# Nanobody recognition of a bacterial pyrimidine/purine nucleoside phosphorylase

Target, pyrimidine/purine nucleoside phosphorylase: MSEPTSTYANVTLDPRANVYFDGKCVSHNFHLADGTRKSAGVILPATLNFGTVAPEVMELHSGACRVRLAGGEDWTSYGAGDSFSVPGDSSFDIEVTEAVSYVCHYG

Starting nanobody, numbered sequentially along the chain: QVQLQESGGGLEQPGGSLRLSCATSGVISRLLAMGWYRQAPGKQRELVATFLGEEPPKYADFVEGRFTISRDNAKNTVYLQMNGLRPEDTAVYYCHAAFAVEYGDHFETYWGQGTQVTVSS

Backbone model:
């Protein structure tokens, strides 16, 4: 899926939040009608390290950050309209300077 | 906010011993993994030893039985006993912990600030 979606209709939203790092990142899982699971969330200004289970694509809709993938030394900057991929069973550092809104695509 | 604090590094002679410790303020019931990595200048960070869930500890091949990881759950502390030190063990040693998050598909990972281990040549 390479096309950004500006809105999601007719989804099943889990009202229970995923709360990471004492509230620096909060997200909700949702499912499309076909069962595809995604999450939508916000990351506040902070430097955080996330571990992954499935491969994922982080699609950014607002804010500013830079990301360093596990095994690498280099930081790459991202903002609204950008995406980055993370392998499964891996991790990434993210340094957020302006609160980031995102959708995470799994698999 | 989870904190990891390493201590116990220092300068040692070949064949010597050091004991590293790492205390965590994290919730132990959510702990997925905790252990030690090291990074020498110009090299990538590499696993040394780790607890993964309830499984027996795992060690990198280069450890060759010289290091032992242990934990004291009452003190929320993990230790690395390093014996038979070699100049090749010179590196910054980092404590690492990963915690589960309810309902989430990511886990929180934390790194300590690192403690320097130097083994003279």
């Amino acid at each position: 899926m390479s096309e950004p979606t500006s809105t999601y209709a007719n989804v099943t939203l889990d009202p229970r939040a995923n709360v990471y790092f004492d509230g620096k990142c909060v997200s909700h899982n949702f499912h499309l009608a076909d069962g595809t699971r995604k999450s939508a969330g916000v990351i506040l200004p902070a430097t955080l390290n996330f571990g992954t289970v499935a491969p994922e694509v982080m699609e950014l809709h607002s804010g500013a950050c830079r990301v360093r993938l596990a095994g690498g030394e280099d930081w790459t900057s991202y903002g609204a309209g950008d995406s980055f991929s993370v392998p499964g069973d891996s991790s990434f550092d993210i340094e957020v300077t302006e609160a980031v809104s995102y959708v995470c695509h799994y698999g | 906010q989870v904190q990891l604090q390493e201590s116990g590094g220092g300068l040692e002679q070949p064949g010597g011993s050091l004991r590293l410790s790492c205390a965590t303020s994290g919730v132990i019931s959510r702990l997925l993994a905790m252990g030690w990595y090291r990074q020498a200048p110009g090299k990538q960070r590499e696993l040394v030893a780790t607890f993964l869930g309830e499984e027996p500890p795992k060690y990198a091949d280069f450890v060759e039985g010289r290091f032992t990881i242990s934990r004291d759950n009452a003190k929320n502390t993990v230790y690395l006993q390093m014996n038979g030190l070699r100049p090749e063990d010179t590196a910054v040693y980092y404590c690492h912990a990963a915690f589960a998050v309810e309902y989430g598909d990511h886990f929180e990972t934390y790194w300590g600030q690192g403690t320097q281990v130097t083994v003279s040549s």

All structures and changes in binding described here were predicted by computation, and none was confirmed by experiment.

## 1. Tyr103→Glu

In the starting design, the initial reference, Tyr103 of CDR3 rested against target Arg16 and made a backbone hydrogen bond to target Asn29. Tyr103→Glu was expected to leave binding about as it was, and was not kept. Glutamate preserved both contacts and formed a salt bridge with Arg16, but lay near target Asp14, whose like charge may have cancelled the benefit.

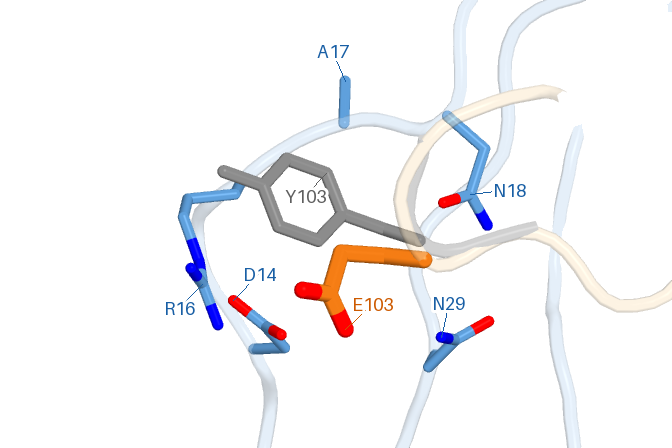
Tyr103→Glu, with the old side chain in gray, the new one in orange and target residues, including Asp14, Arg16 and Asn29, in blue. Throughout, dashed lines are the polar contacts of just the one model drawn; the discussion ignores those that don't recur across predictions.

## 2. Val101→Phe

The binder's Val101, also in CDR3, packed against target Tyr20. The Val101→Phe variant was predicted to bind far more weakly than the reference and was discarded. It could not be placed reliably on the target, which suggests that a site suited to valine had little room for an aromatic ring.

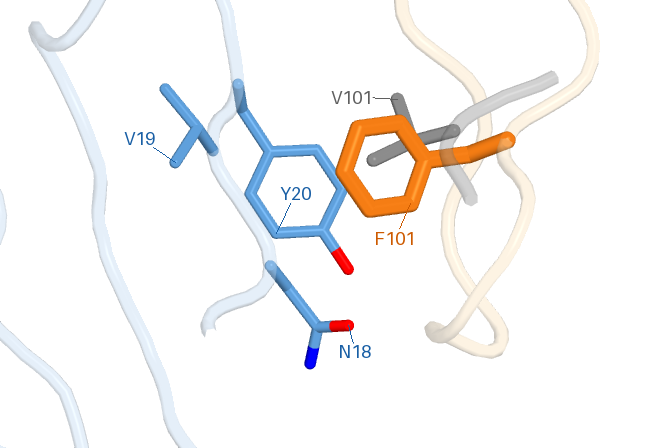
Val101→Phe beside target Asn18, Val19 and Tyr20.

## 3. Thr109→His

Thr109 in CDR3 paired backbone to backbone with target Asn49 and also gave it a side-chain hydrogen bond. With Thr109→His in place, the binder appeared in the model to outbind the reference, and it became the new reference. Histidine kept the bonds and added packing against target Asn49 and Gly51. Its flat, polar ring probably covered more of the strand without sacrificing hydrogen bonding.

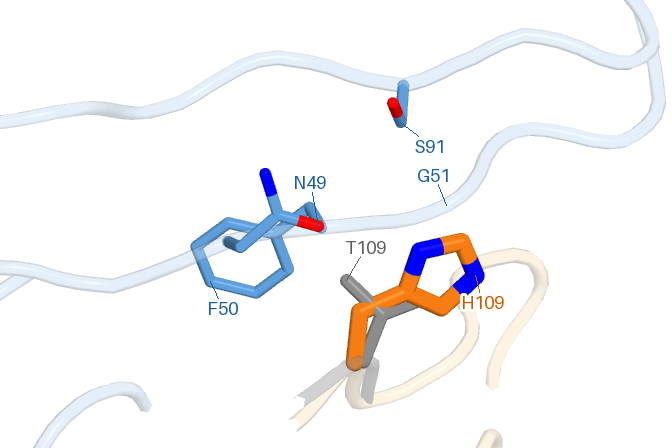
Thr109→His near target Asn49, Phe50 and Gly51.

## 4. Asp105→Tyr

Asp105 in CDR3 formed a salt bridge with target Arg37, packed on target Tyr106 and bonded through its backbone to target Tyr20. Asp105→Tyr left the nanobody a stronger predicted binder and was carried forward. The backbone bond survived, and the ring lay against target Asn29, Arg37 and Tyr106. Arginine offers a broad surface as well as a charge, and wider packing seems to have outweighed the lost salt bridge.

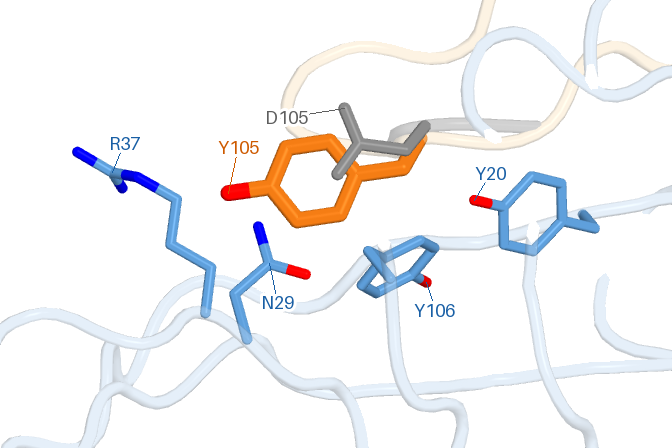
Asp105→Tyr among target Tyr20, Asn29, Arg37 and Tyr106.

## 5. Ile28→Thr, Glu102→Pro and Phe107→Ser

Ile28 in CDR1 had no lasting contact, while Glu102 in CDR3 only grazed target Ala17 and Asn18. The binder's Phe107 paired its backbone with target Gly51 and packed on Gly51 and Val53. Applied together, the changes were predicted to be roughly neutral, and the reference stayed.

Thr28 brushed target Asp22, Pro102 remained peripheral, and Ser107 kept only the backbone bond. The phenyl ring may have been dispensable, although its loss could have been offset by the other changes.

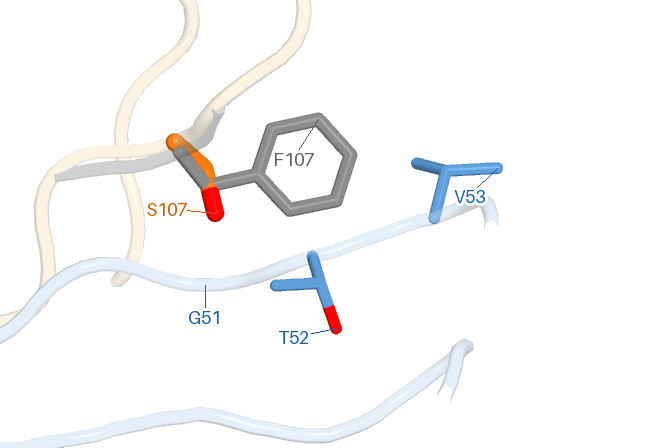
Phe107→Ser beside target Gly51, Thr52 and Val53.

## 6. Glu102→Tyr

The binder's Glu102 sat at the edge of the interface, in faint contact with target Ala17 and Asn18. Glu102→Tyr was expected to weaken binding and was not adopted. Tyrosine merely skimmed Asn18, so the contacts do not explain the decline.

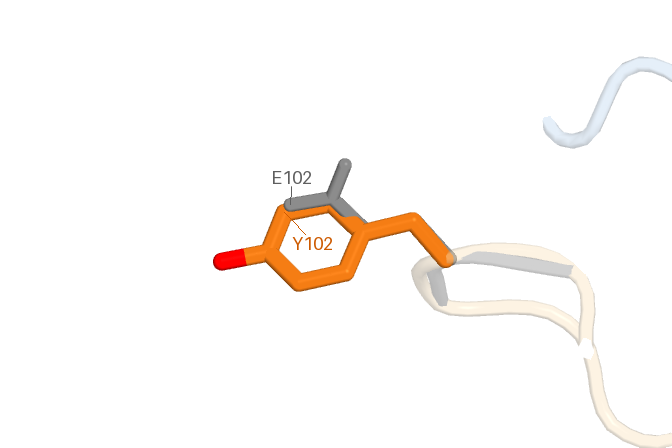
Glu102→Tyr, with no target residue close enough to be drawn.

## 7. Glu102→Thr, Tyr103→Phe and Tyr105→Phe

This step altered the peripheral Glu102 and removed the hydroxyls of two binder tyrosines. Tyr103 had contacted target Arg16 and Asn29, and Tyr105 target Tyr20, Asn29, Arg37 and Tyr106. The variant's computed binding fell far below that of the reference, and it was dropped.

Thr102 made no persistent contact, and Phe103 behaved like tyrosine. Phe105 lost Tyr20 and Asn29 and gained a backbone bond to target Val53. The binder's His106 lost its backbone bond to Tyr20 and its packing on target Tyr106, while His109 lost its side-chain bond to target Asn49. The loop had probably shifted, though no single change could be blamed.

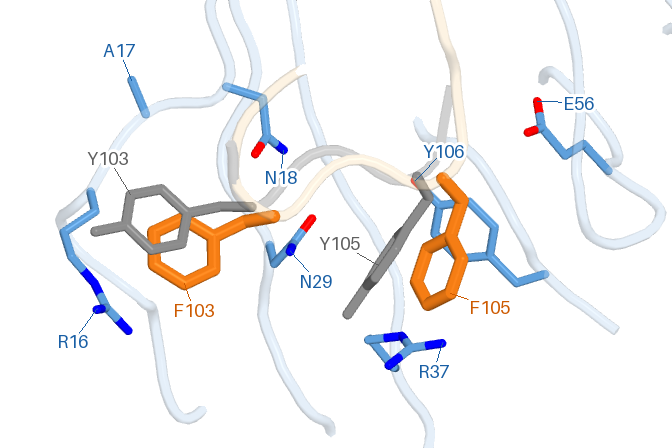
Tyr105→Phe and Tyr103→Phe near target Arg16, Asn29, Arg37 and Tyr106.

## 8. Val101→Ile, Gly104→Tyr and Phe107→Met

Within CDR3, Val101 packed on target Asn18 and Tyr20, Gly104 made a backbone bond to Asn18, and Phe107 lay on target Gly51 and Val53. With all three replaced, the binder was predicted to fall far short of the reference, which was retained. No dependable pose emerged. Glycine permits tight approaches and unusual backbone angles, making its replacement a plausible but unproven cause.

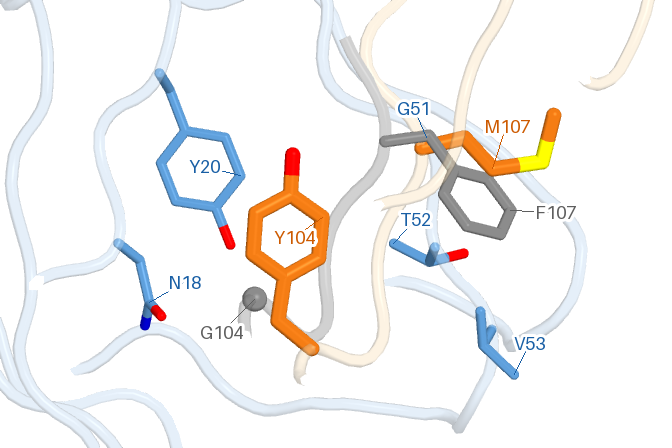
Phe107→Met and Gly104→Tyr, laid onto the reference pose, near target Asn18, Tyr20, Gly51 and Val53.

## 9. Gly104→Leu, Tyr105→Trp and Glu108→Phe

The binder's Gly104 bonded to target Asn18, and Tyr105 covered target Asn29, Arg37 and Tyr106. Glu108 in CDR3 packed on target Tyr20 and Phe21 and hydrogen-bonded to the Phe21 backbone. The changes left the nanobody a much weaker predicted binder and were rejected. Its placement was uncertain. Added bulk may have crowded the loop, and phenylalanine could not supply the glutamate's hydrogen bond.

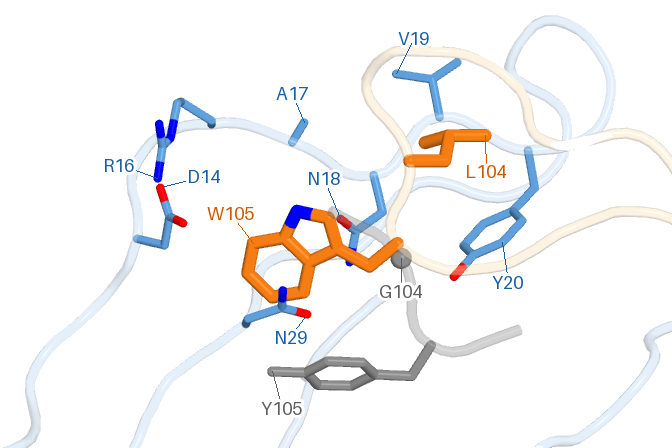
Tyr105→Trp and Gly104→Leu, superimposed on the reference pose, near target Arg16, Asn18, Tyr20 and Asn29.

## 10. Gly104→Asn, Tyr105→Phe and Tyr110→Phe

Here the binder's Gly104 and Tyr105, with their backbone bonds to target Asn18 and Tyr20, were changed alongside Tyr110, a CDR3 residue resting on target Phe21. The combination was predicted to be highly detrimental and was set aside.

Asn104 packed on Asn18 and Tyr20 and bonded to target Tyr20 and Tyr106, but lacked the backbone bond to Asn18. Phe105 retained only its packing on target Arg37, Phe110 stayed on Phe21, and the binder's His109 again lost its side-chain bond to target Asn49. The new bonds apparently did not compensate for a disturbed loop.

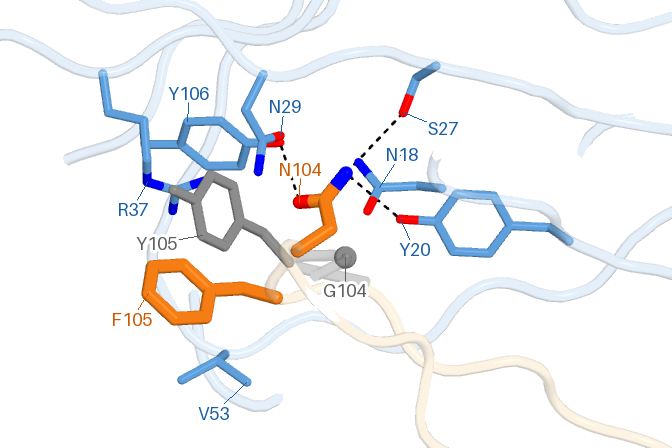
Tyr105→Phe and Gly104→Asn near target Asn18, Tyr20, Arg37 and Tyr106.

## 11. Glu108→Tyr, His109→Gln and Tyr110→Asp

In this stretch of CDR3, Glu108 engaged target Tyr20 and Phe21, His109 engaged target Asn49 and Gly51, and Tyr110 leaned on Phe21. Replacing them was expected to weaken binding greatly, so the reference stood. The model found no convincing pose. Disturbing both partners of Phe21 together with His109 may have loosened this end of the loop, but their shares could not be separated.

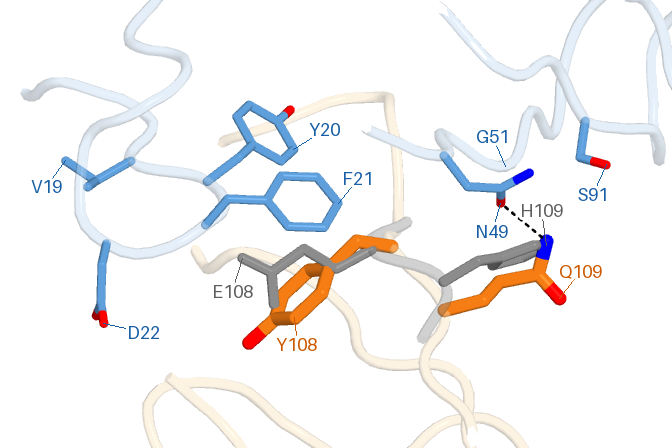
Glu108→Tyr and His109→Gln beside target Tyr20, Phe21, Asn49 and Gly51.

## 12. Tyr103→Gln, Tyr105→Ser and His106→Trp

The binder's Tyr103 and Tyr105 lay against target Arg16 and Arg37, respectively. Its His106 nestled among target Tyr20, Phe50, Glu56 and Tyr106, hydrogen-bonding to Glu56 and, through its backbone, to Tyr20. The variant's predicted binding was on par with that of the reference, and it was not kept.

Gln103 lost the Arg16 packing, while Ser105 hydrogen-bonded to Arg37. Trp106 kept the histidine's bonds and gave up target Tyr106, but reached target Cys25, Met58, Phe92 and Tyr102. The binder's Trp111 gained a bond to target Asn49. Fuller occupation of the pocket may have balanced the loss of the tyrosine rings.

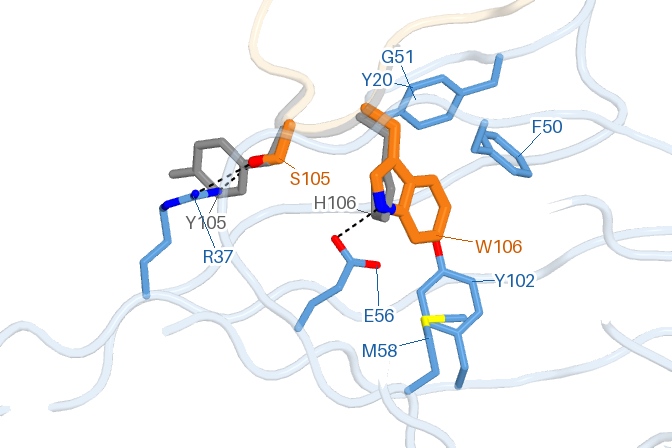
His106→Trp and Tyr105→Ser among target Tyr20, Arg37, Phe50, Glu56, Met58 and Tyr102.

## 13. Phe107→Thr

The binder's Phe107 paired with the backbone of target Gly51, its ring covering Gly51 and Val53. With Phe107→Thr in place, the binder appeared far weaker than the reference in the prediction, and the change was discarded. No reliable pose was found. Loss of the ring alone seems an insufficient reason, since serine was tolerated in step 5. Threonine's extra methyl group might have interfered, but the contacts leave this unresolved.

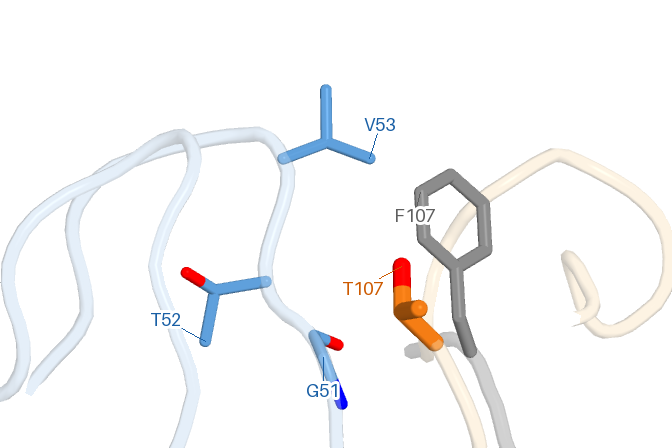
Phe107→Thr, laid onto the reference pose, beside target Gly51, Thr52 and Val53.

## 14. Ile28→Thr, Ser29→His and Phe107→Ser

Neither Ile28 nor Ser29 in CDR1 touched the target consistently, whereas the binder's Phe107 lay on target Gly51 and Val53. The changes left the nanobody a stronger predicted binder, and all three entered the reference.

Thr28 made no stable contact and Ser107 kept just the backbone bond to Gly51, but His29 reached the backbone of target Val19 with a hydrogen bond. Comparison with step 5 makes this bond an attractive explanation. However, that variant also carried Glu102→Pro, so His29 was never isolated.

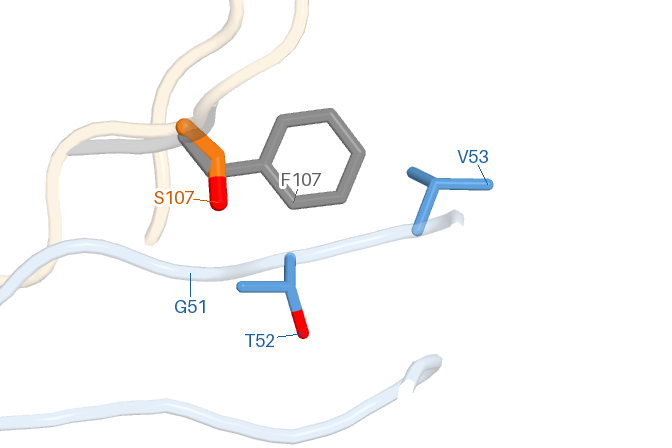
Phe107→Ser next to target Gly51, Thr52 and Val53.

## 15. His106→Met

The binder's His106 occupied the pocket lined by target Tyr20, Phe50, Glu56 and Tyr106, and hydrogen-bonded to Glu56. His106→Met was predicted to be about neutral and was not taken up. Methionine kept the backbone bond to Tyr20, lost the Glu56 bond and exchanged target Tyr106 for Phe92 as a packing partner. In this largely aromatic pocket, nonpolar contact could apparently stand in for a hydrogen bond.

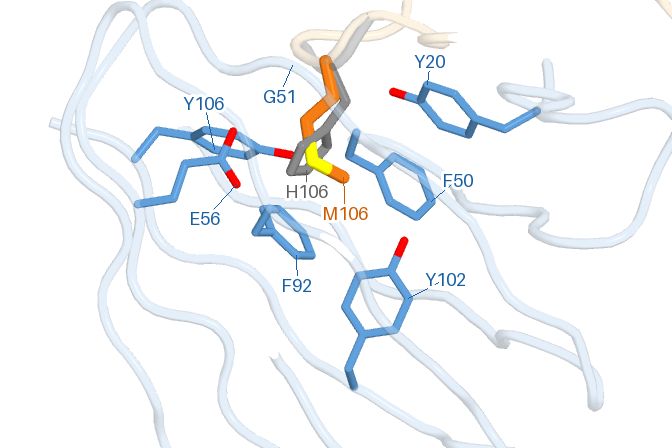
His106→Met among target Tyr20, Phe50, Glu56, Phe92 and Tyr106.

## 16. Tyr105→Asp

The binder's Tyr105 packed against target Asn29, Arg37 and Tyr106. Tyr105→Asp, a return to the starting residue, was expected to weaken binding, and tyrosine was retained. The salt bridge to Arg37 reappeared, but packing on Asn29 and Arg37 vanished, and the binder's His106 lost touch with target Tyr106. As in step 4, the ring seemed worth more than the charge pair.

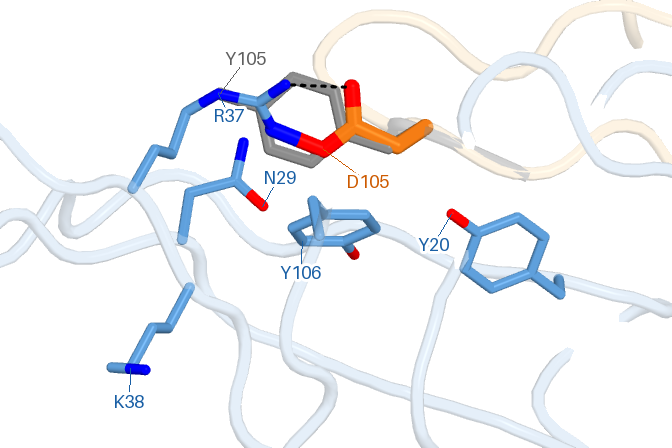
Tyr105→Asp near target Tyr20, Asn29, Arg37 and Tyr106.

## The final design and the target's preferences

The best design came from step 14 and carried Ile28→Thr, Ser29→His, Asp105→Tyr, Phe107→Ser and Thr109→His. It had a confidently modelled interface and was predicted to bind far better than the starting nanobody.

Final sequence: QVQLQESGGGLEQPGGSLRLSCATSGVTHRLLAMGWYRQAPGKQRELVATFLGEEPPKYADFVEGRFTISRDNAKNTVYLQMNGLRPEDTAVYYCHAAFAVEYGYHSEHYWGQGTQVTVSS

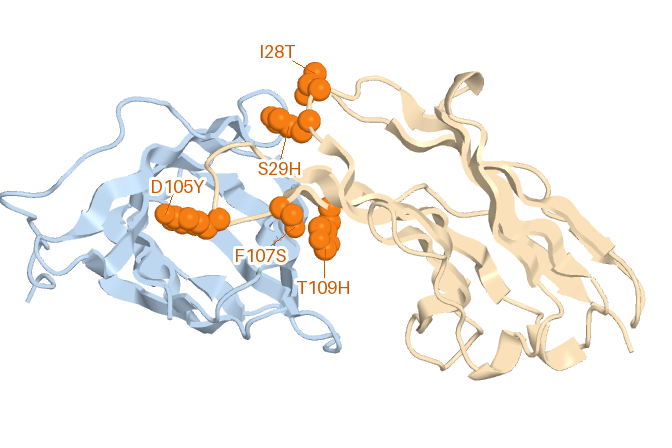
The final complex, with the target in pale blue, the binder in pale orange and side chains that differ from the start as orange spheres.

The predictions favor a CDR3 held by backbone hydrogen bonds to target Asn18, Tyr20, Asn29, Asn49 and Gly51. On that base, the best-supported gains came from rings that added packing: binder Tyr105 against target Arg37, and binder His109 against target Asn49. Compact Val101 and flexible Gly104 appear worth preserving in the binder, as do Glu108 and Tyr110 around target Phe21, although only Val101 was tested alone. Outside CDR3, the favored design bonded His29 to the backbone of target Val19, and framework Gln44 to that of target Gly71.

Other binder positions allowed more choice. Position 103 accepted tyrosine or glutamate beside target Arg16. Position 106 accepted sizeable pocket-filling side chains: histidine, methionine or, with accompanying changes, tryptophan. Position 107 took phenylalanine or, in combination, serine.

The predictions argue against phenylalanine at binder position 101, tyrosine at 102, threonine at 107 and trading the ring at 105 for a salt bridge. Every combination that replaced Gly104 or Glu108, or put phenylalanine at 105, also fared much worse. Above all, the models favor added contact that leaves the loop's backbone bonds intact.